Student: How does a helical binder grip greasy strands bordered by polar loops? That is the problem on this target, the ferredoxin subunit of a Pseudonocardiaceae phenylpropionate dioxygenase.

The target sequence is MTRGIDHAIPVCSVDELQDGEAVRVPREQAGTADDITVFNDNGEYFALNDTCTHASASLAEGWVEDGQVECPLHSGAFCLRTGEALGLPAVTDTVAHRVDVLGRIVFLLPDESQLTDGSGHEPA

The starting binder, a minibinder, is QKSIEEVAFEILDAMREKGIISDEIVELLLSGAKDASYEEIAYYMAILYKRFLEVSGASEDLIDLKEDFKEGVEENEDSAKEGMEKFLKILQ

A model of the two together, with the target as the first chain:
Amino acid sequence: MTRGIDHAIPVCSVDELQDGEAVRVPREQAGTADDITVFNDNGEYFALNDTCTHASASLAEGWVEDGQVECPLHSGAFCLRTGEALGLPAVTDTVAHRVDVLGRIVFLLPDESQLTDGSGHEPA
Amino acid sequence: QKSIEEVAFEILDAMREKGIISDEIVELLLSGAKDASYEEIAYYMAILYKRFLEVSGASEDLIDLKEDFKEGVEENEDSAKEGMEKFLKILQ
């Protein structure tokens, strides 16, 4: 990211996303293949693709602790910073996205690998 | 004489009227602006400027205005407000 705020999406205020909480950003808003979930872990902000790679579960419903989110289906955990799968049954990494805080507003910066061409299956 | 916050509100309102941002985004950025420095308000506006370029198609004139605005923010509040007023004029 060469300019810091290219393709930045306003998500919420820091006051609306407390430690251990998550907010899902719809793929239509993010311009991405999957919804993206933004997490607060101990005052740091992270973002991952919302869909757990090992099961069709939402990571926004997962448990956040110590730099990880655990899939709500009791199976896999992912590193919030990198998207790395941290053990069985989770064996496939997910995609991590950048999050910036400007003033008191959390901005999502989707990874370029996840951007879509805006296929048009969604209404304007 | 309008304050920088008043110019920011007018920009947000104009962007909403064009259908480029939602009411929810307007409310979010206005809430962020309440305790924000002029630099932070201006950076919110730079993000909106980028979004406008993406939706409307980037022209050389619009890109030049964005760069002039960034230079104004680094200078002082009046220069930043001046750049925001130019952006508002384009939206109107």
């Amino acid at each position: 990211m060469t300019r810091g705020i290219d393709h930045a999406i306003p998500v919420c205020s820091v006051d609306e996303l407390q430690d251990g909480e998550a907010v899902r950003v719809p793929r239509e808003q993010a311009g991405t293949a999957d919804d993206i979930t933004v997490f607060n872990d101990n005052g740091e902000y992270f973002a991952l693709n919302d869909t757990c790679t090992h099961a069709s579960a939402s990571l926004a419903e997962g448990w956040v602790e110590d730099g990880q989110v655990e899939c709500p289906l009791h199976s896999g955990a992912f590193c919030l910073r990198t998207g790395e799968a941290l053990g069985l049954p989770a064996v496939t990494d997910t995609v991590a996205h950048r999050v910036d805080v400007l003033g008191r507003i959390v901005f999502l910066l989707p990874d370029e690998s996840q951007l879509t061409d805006g296929s048009g299956h969604e209404p304007a | 004489q309008k304050s920088i916050e008043e110019v920011a509100f007018e920009i947000l309102d104009a962007m909403r009227e064009k259908g480029i941002i939602s009411d929810e985004i307007v409310e979010l950025l206005l809430s962020g602006a309440k305790d924000a420095s002029y630099e932070e308000i201006a950076y919110y506006m730079a993000i909106l400027y980028k979004r406008f370029l993406e939706v409307s198609g980037a022209s050389e004139d619009l890109i030049d205005l964005k760069e002039d605005f960034k230079e104004g923010v680094e200078e002082n509040e009046d220069s930043a407000k001046e750049g925001m007023e130019k952006f508002l004029k384009i939206l109107q």

Tutor: Nonpolar side chains need a close fit, and buried polar groups need partners. All structures and binding outcomes here are computed, not measured. Each variant is compared with the reference, the best design so far.

Student: I claim that replacing binder Leu28 with methionine, Leu28Met, leaves binding about equal. True?

Tutor: False; predicted binding is worse. Leu28, in helix 2, rests against target Pro10, Cys12, Ser13 and Ile105. The variant has no reliable placement, so perhaps flexible methionine fills this spot less well than branched leucine.

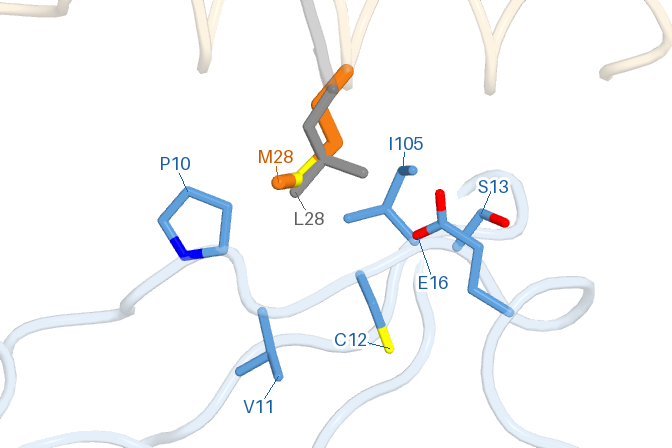
Leu28Met near target Pro10, Cys12, Ser13 and Ile105, with the old side chain gray, the new orange and target residues blue. Each close-up shows one of several predicted models, with close polar atoms joined by dashes; the text counts only contacts that most of the models share.

Student: Should I worry that Gly32Lys with Glu54His might wreck binding?

Tutor: Yes, it is predicted to be far worse. Gly32 in helix 2 only grazes target Ile105, as Glu54 in helix 3 does target His7. No dependable complex emerges. Lysine may crowd the space glycine leaves, but either replacement could be responsible.

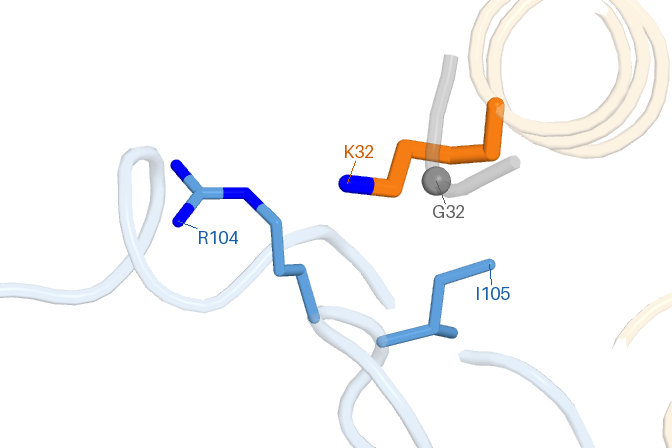
Gly32Lys beside target Arg104 and Ile105.

Student: Is binding lower or higher after Leu28His, Leu29Trp and Gly32Tyr?

Tutor: Much lower, the prediction says, with no trustworthy pose. The leucines cover the target's strands, Leu29 touching Phe107. Three rings on one helix face may be too bulky, and histidine adds polarity.

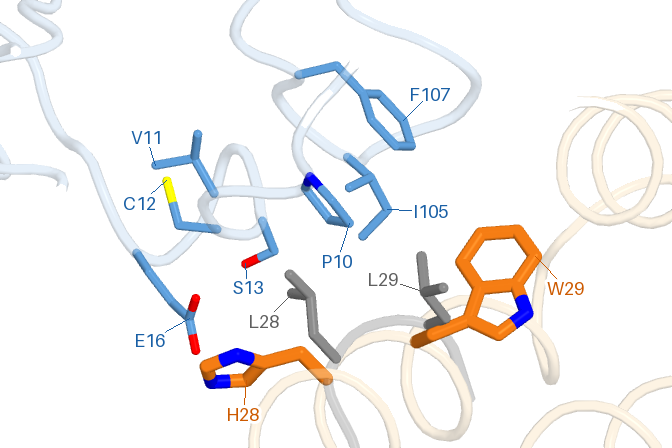
Leu28His and Leu29Trp, overlaid on the earlier pose, near target Pro10, Cys12, Ile105 and Phe107.

Student: Leu29Phe alone binds about as well as the reference. True or false?

Tutor: False; it is predicted to bind better and becomes the reference. Leucine reaches only target Phe107, whereas phenylalanine also meets Pro10 and Ile105. Its flat ring probably covers more of this nonpolar patch.

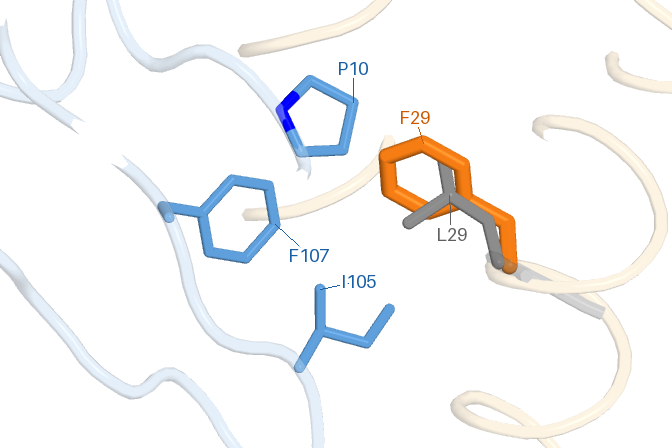
Leu29Phe with target Pro10, Ile105 and Phe107.

Student: Could Ile47Val with Lys66Tyr spoil binding?

Tutor: No, they should enhance it, and both are carried forward. In helix 3, valine keeps isoleucine's contacts with target Ala8 and Phe107 and adds Ile5. In helix 4, tyrosine trades lysine's salt bridge to target Asp6 for a hydrogen bond. Binder Glu39 and Tyr43 gain target Met1, although binder Glu67 now sits near the like-charged Asp6. Neither replacement can take sole credit.

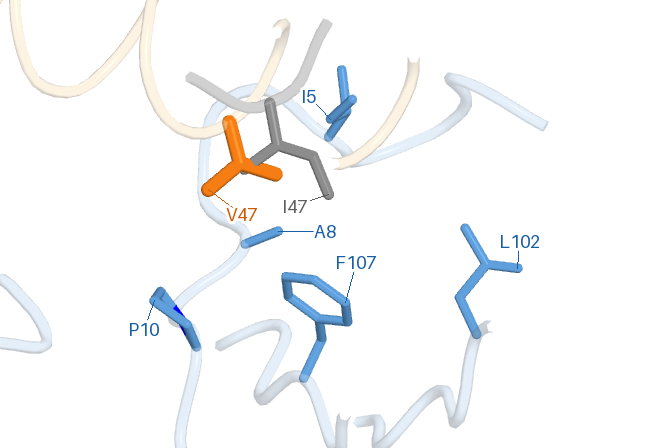
Ile47Val among target Ile5, Ala8 and Phe107.

Student: Which way does binding move with Leu28Val and Lys70Arg?

Tutor: Sharply down in the prediction, with no credible pose. Valine may be too short for Leu28's patch, while arginine could disturb the way Lys70, in helix 4, touches target Ile5 and pairs with Asp6.

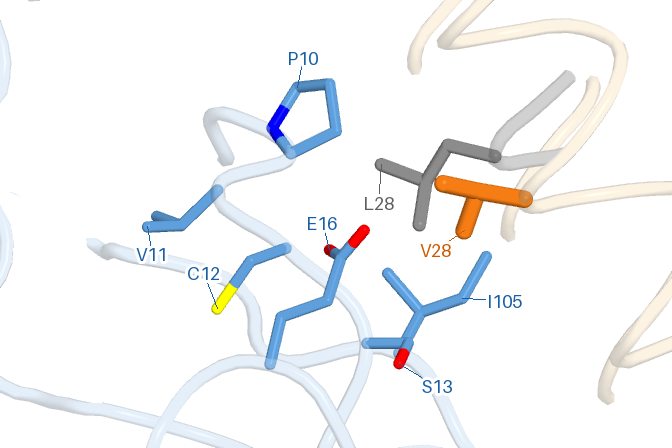
Leu28Val, overlaid on the earlier pose, near target Pro10, Cys12, Ser13 and Ile105.

Student: Suppose I say Ile25Leu, Tyr44Met and Asp61Glu together make no difference.

Tutor: The prediction disagrees: binding improves, and all three enter the reference. Leu25 in helix 2 settles against target Pro10, which isoleucine merely brushes. Met44 in helix 3 keeps target Ile105 but gives up tyrosine's contacts with Leu102 and Phe107, including a hydrogen bond to the Leu102 backbone. Position 61 has no lasting contact either way, and binder Lys70 loses target Ile5. Leu25 may help, but the contacts don't fully explain the gain.

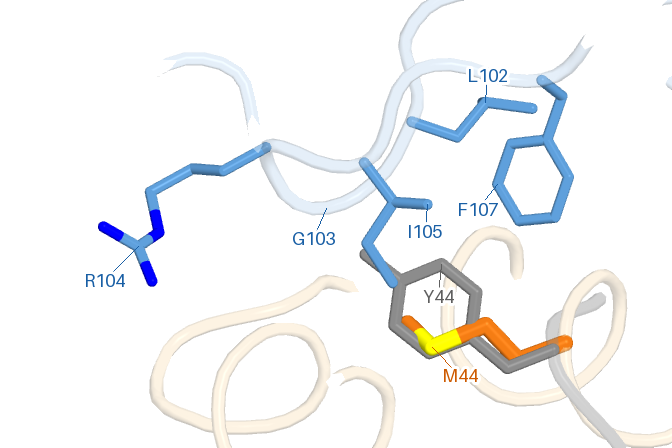
Tyr44Met near target Leu102, Ile105 and Phe107.

Student: I'm worried about Gly32Tyr with Glu40Leu. Should I be?

Tutor: Yes, computed binding falls steeply. Glu40, in helix 3, lies against target Leu102 and hydrogen-bonds to the Gly103 backbone, a bond leucine's side chain cannot make. The binder shifts: Tyr32 meets target Cys12, Ser13 and Ile105, and Leu40 meets Ile105 and Phe107. Meanwhile binder Leu28 loses Cys12 and Met44 loses Ile105. The new contacts seem to displace useful ones.

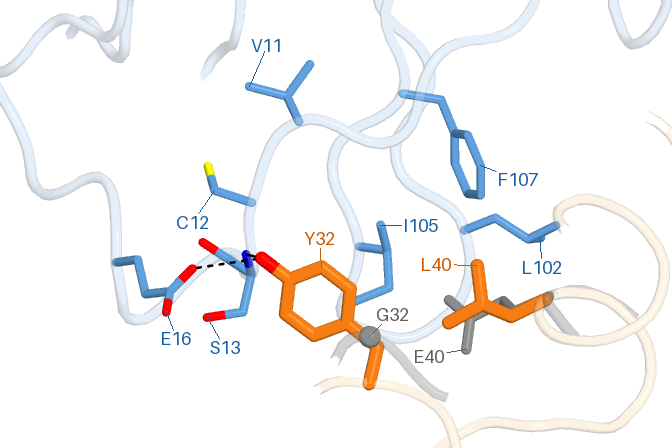
Gly32Tyr and Glu40Leu near target Cys12, Ser13, Ile105 and Phe107, with the old binder overlaid on the new pose.

Student: Do Glu40Met, Val47Ile and Glu54Leu raise or lower binding?

Tutor: They lower predicted binding greatly. Met40 touches target Leu102 and Phe107 but lacks the Gly103 bond. Ile47 exchanges target Ile5 for Ala8, Pro10 and Phe107, and Leu54 finds no regular partner. The missing hydrogen bond is a suspect again, though not isolated.

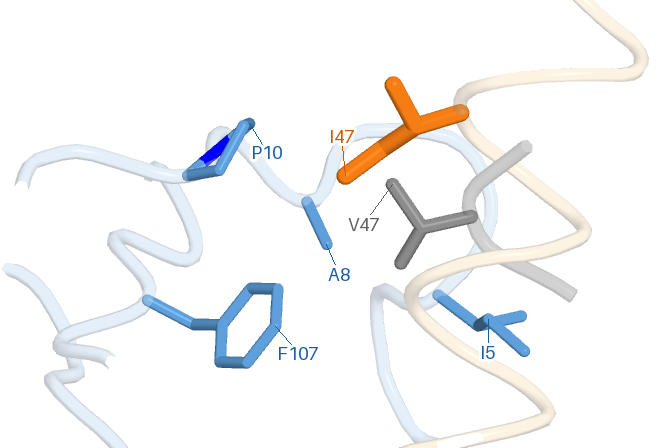
Val47Ile near target Ile5, Ala8, Pro10 and Phe107.

Student: True or false: Phe29Tyr with Glu40Lys roughly matches the reference.

Tutor: False; it is predicted to bind far worse, and its placement is uncertain. Tyrosine would bring a hydroxyl to the greasy patch of target Pro10, Ile105 and Phe107, while lysine cannot accept a backbone hydrogen bond as glutamate can. Either might hurt.

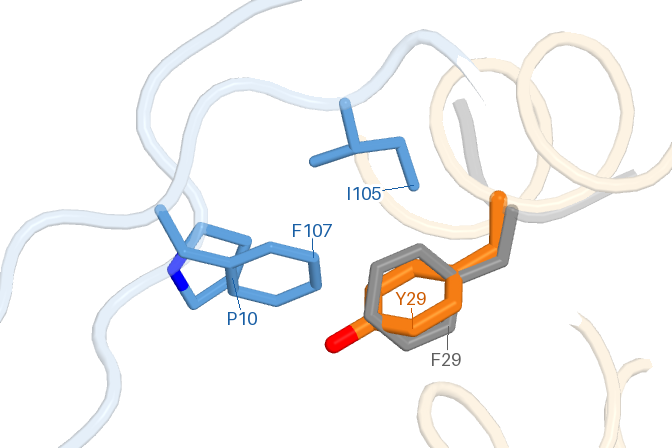
Phe29Tyr beside target Pro10, Ile105 and Phe107.

Student: Is Glu74Trp a threat to binding?

Tutor: Yes, binding is expected to weaken. Glu74, in helix 4, hydrogen-bonds to the backbone of target Met1 and Thr2 and to the Thr2 side chain. Tryptophan keeps only a nonpolar contact with Met1, and binder Val73 loses Thr2. The target's N-terminus apparently prefers a polar partner.

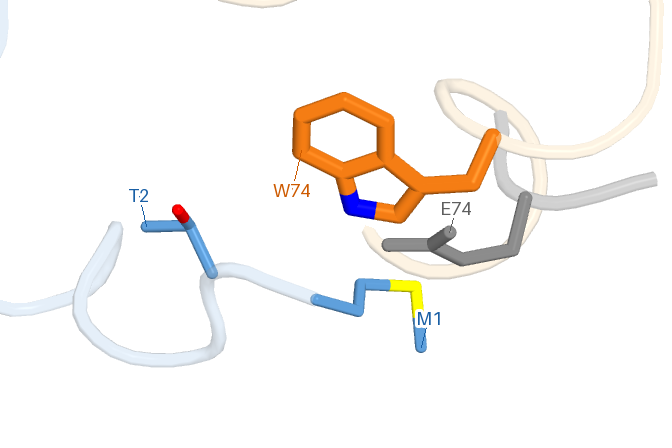
Glu74Trp at target Met1 and Thr2.

Student: Is binding stronger or weaker with Lys50Tyr and Glu54Ala?

Tutor: Neither; the prediction is essentially unchanged, so the reference stays. Tyr50, in helix 3, keeps lysine's contact with target Asp6 and hydrogen-bonds to His7, while Ala54 gives up only glancing contacts. Binder Tyr43 gains a bond to target Asp100, but Glu74 stops leaning on target Met1. Gains and losses may cancel.

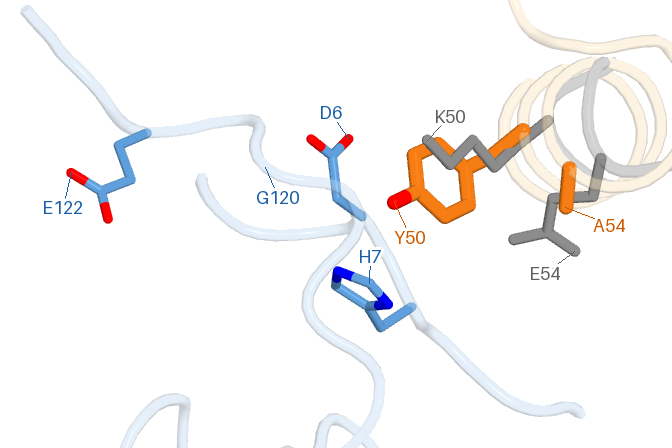
Lys50Tyr and Glu54Ala near target Asp6, His7, Gly120 and Glu122.

Student: My claim is that Glu40Asp with Glu74Pro leaves binding about level.

Tutor: No, modelled binding is far worse. Aspartate keeps the charge and touches target Leu102, but seems too short to reach Gly103. Proline loses the bonds to target Met1 and Thr2 and may distort helix 4, where Val73 also loses Thr2.

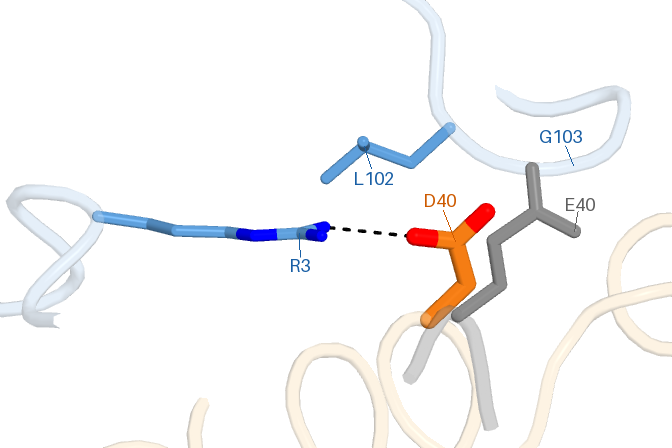
Glu40Asp near target Leu102 and Gly103.

Student: Might Asp64Arg ruin things?

Tutor: No, predicted binding stays about the same, and it is not kept. Neither residue at this helix 4 position holds a target contact, which probably makes the charge reversal tolerable. Binder Tyr43 gains a bond to target Asp100, without evident benefit.

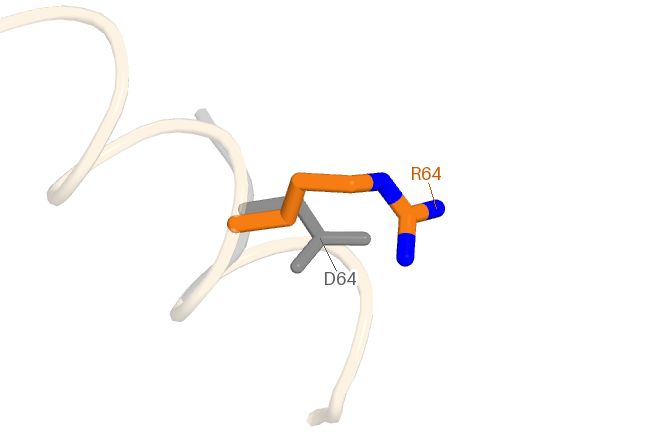
Asp64Arg, with no target residue close enough to draw.

Student: Does binding rise or fall after Glu54Trp and Tyr66Gln?

Tutor: It is predicted to fall a long way. Trp54 lies against target Glu122, but Gln66 scarcely reaches target Asp6 and loses tyrosine's hydrogen bond. That loss may matter, though tryptophan's bulk could also contribute.

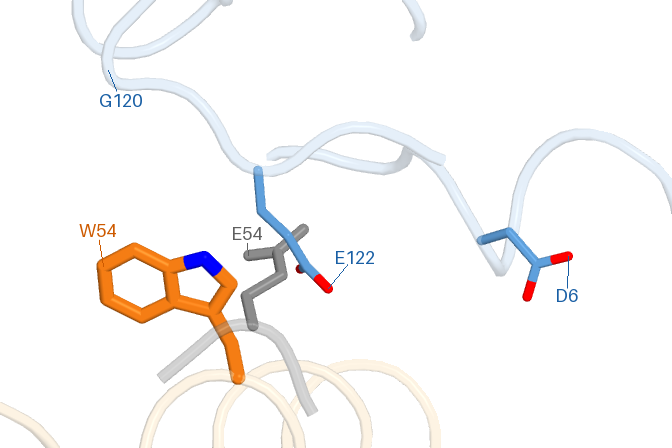
Glu54Trp near target Asp6, Gly120 and Glu122.

Student: Tyr43Phe with Ala46Gly binds about like the reference. Is that so?

Tutor: No, it is predicted to bind better, and both helix 3 replacements are kept. Phe43 retains target Ile5, Ala8, Leu102 and Phe107 while releasing Met1. Gly46 largely withdraws from target Ile5, and binder Lys70 regains it. Shedding a hydroxyl may suit these greasy surroundings, and glycine may make room, but their effects aren't separated.

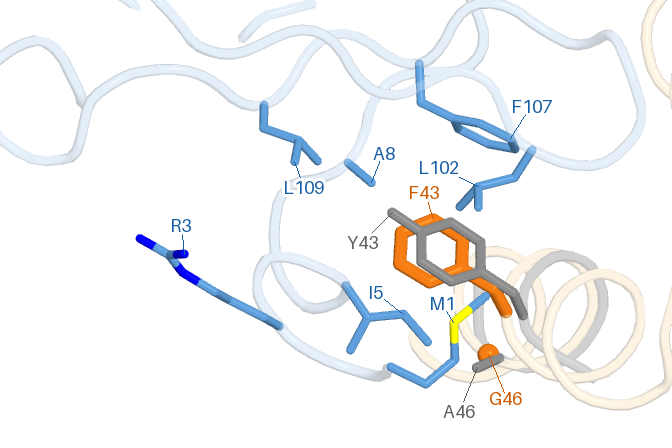
Tyr43Phe and Ala46Gly near target Ile5, Ala8, Leu102 and Phe107.

Student: Which design is best overall?

Tutor: That one, predicted to bind far better than the start, with a confidently modelled interface.

Its sequence is QKSIEEVAFEILDAMREKGIISDELVELFLSGAKDASYEEIAFMMGVLYKRFLEVSGASEELIDLYEDFKEGVEENEDSAKEGMEKFLKILQ

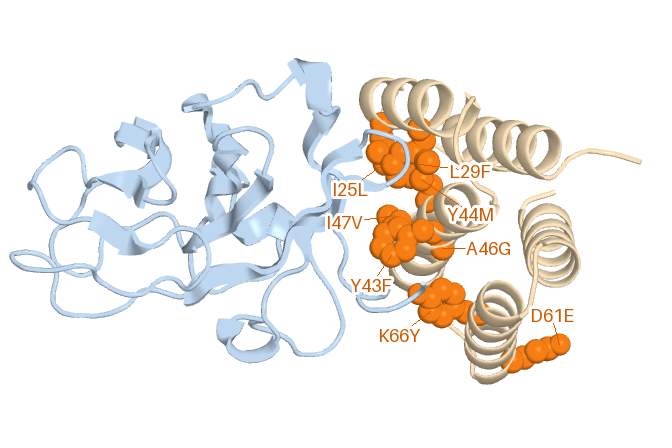
The final complex, with the target pale blue, the binder pale orange and side chains that differ from the start as orange spheres.

Student: So what does this target want from a binder?

Tutor: The predictions favor a fitted nonpolar center. Binder Leu25, Leu28, Phe29 and Met44 together cover target Pro10, Cys12, Ser13, Ile105 and Phe107, while binder Phe43 spans target Ile5, Ala8, Leu102 and Phe107. Single replacements support leucine over methionine at 28 and phenylalanine over leucine at 29.

Around that center, they favor polar partners: binder Glu40 for the target's Gly103 backbone, Glu74 for its Met1 and Thr2, and Tyr66 and Lys70 for its Asp6. Only Glu74 is tested alone, so the others are less certain.

They argue against bulk at binder position 32, added polarity at 28 and 29, and trading glutamate's hydrogen bonds for greasy contact, though most of that evidence comes from combined replacements.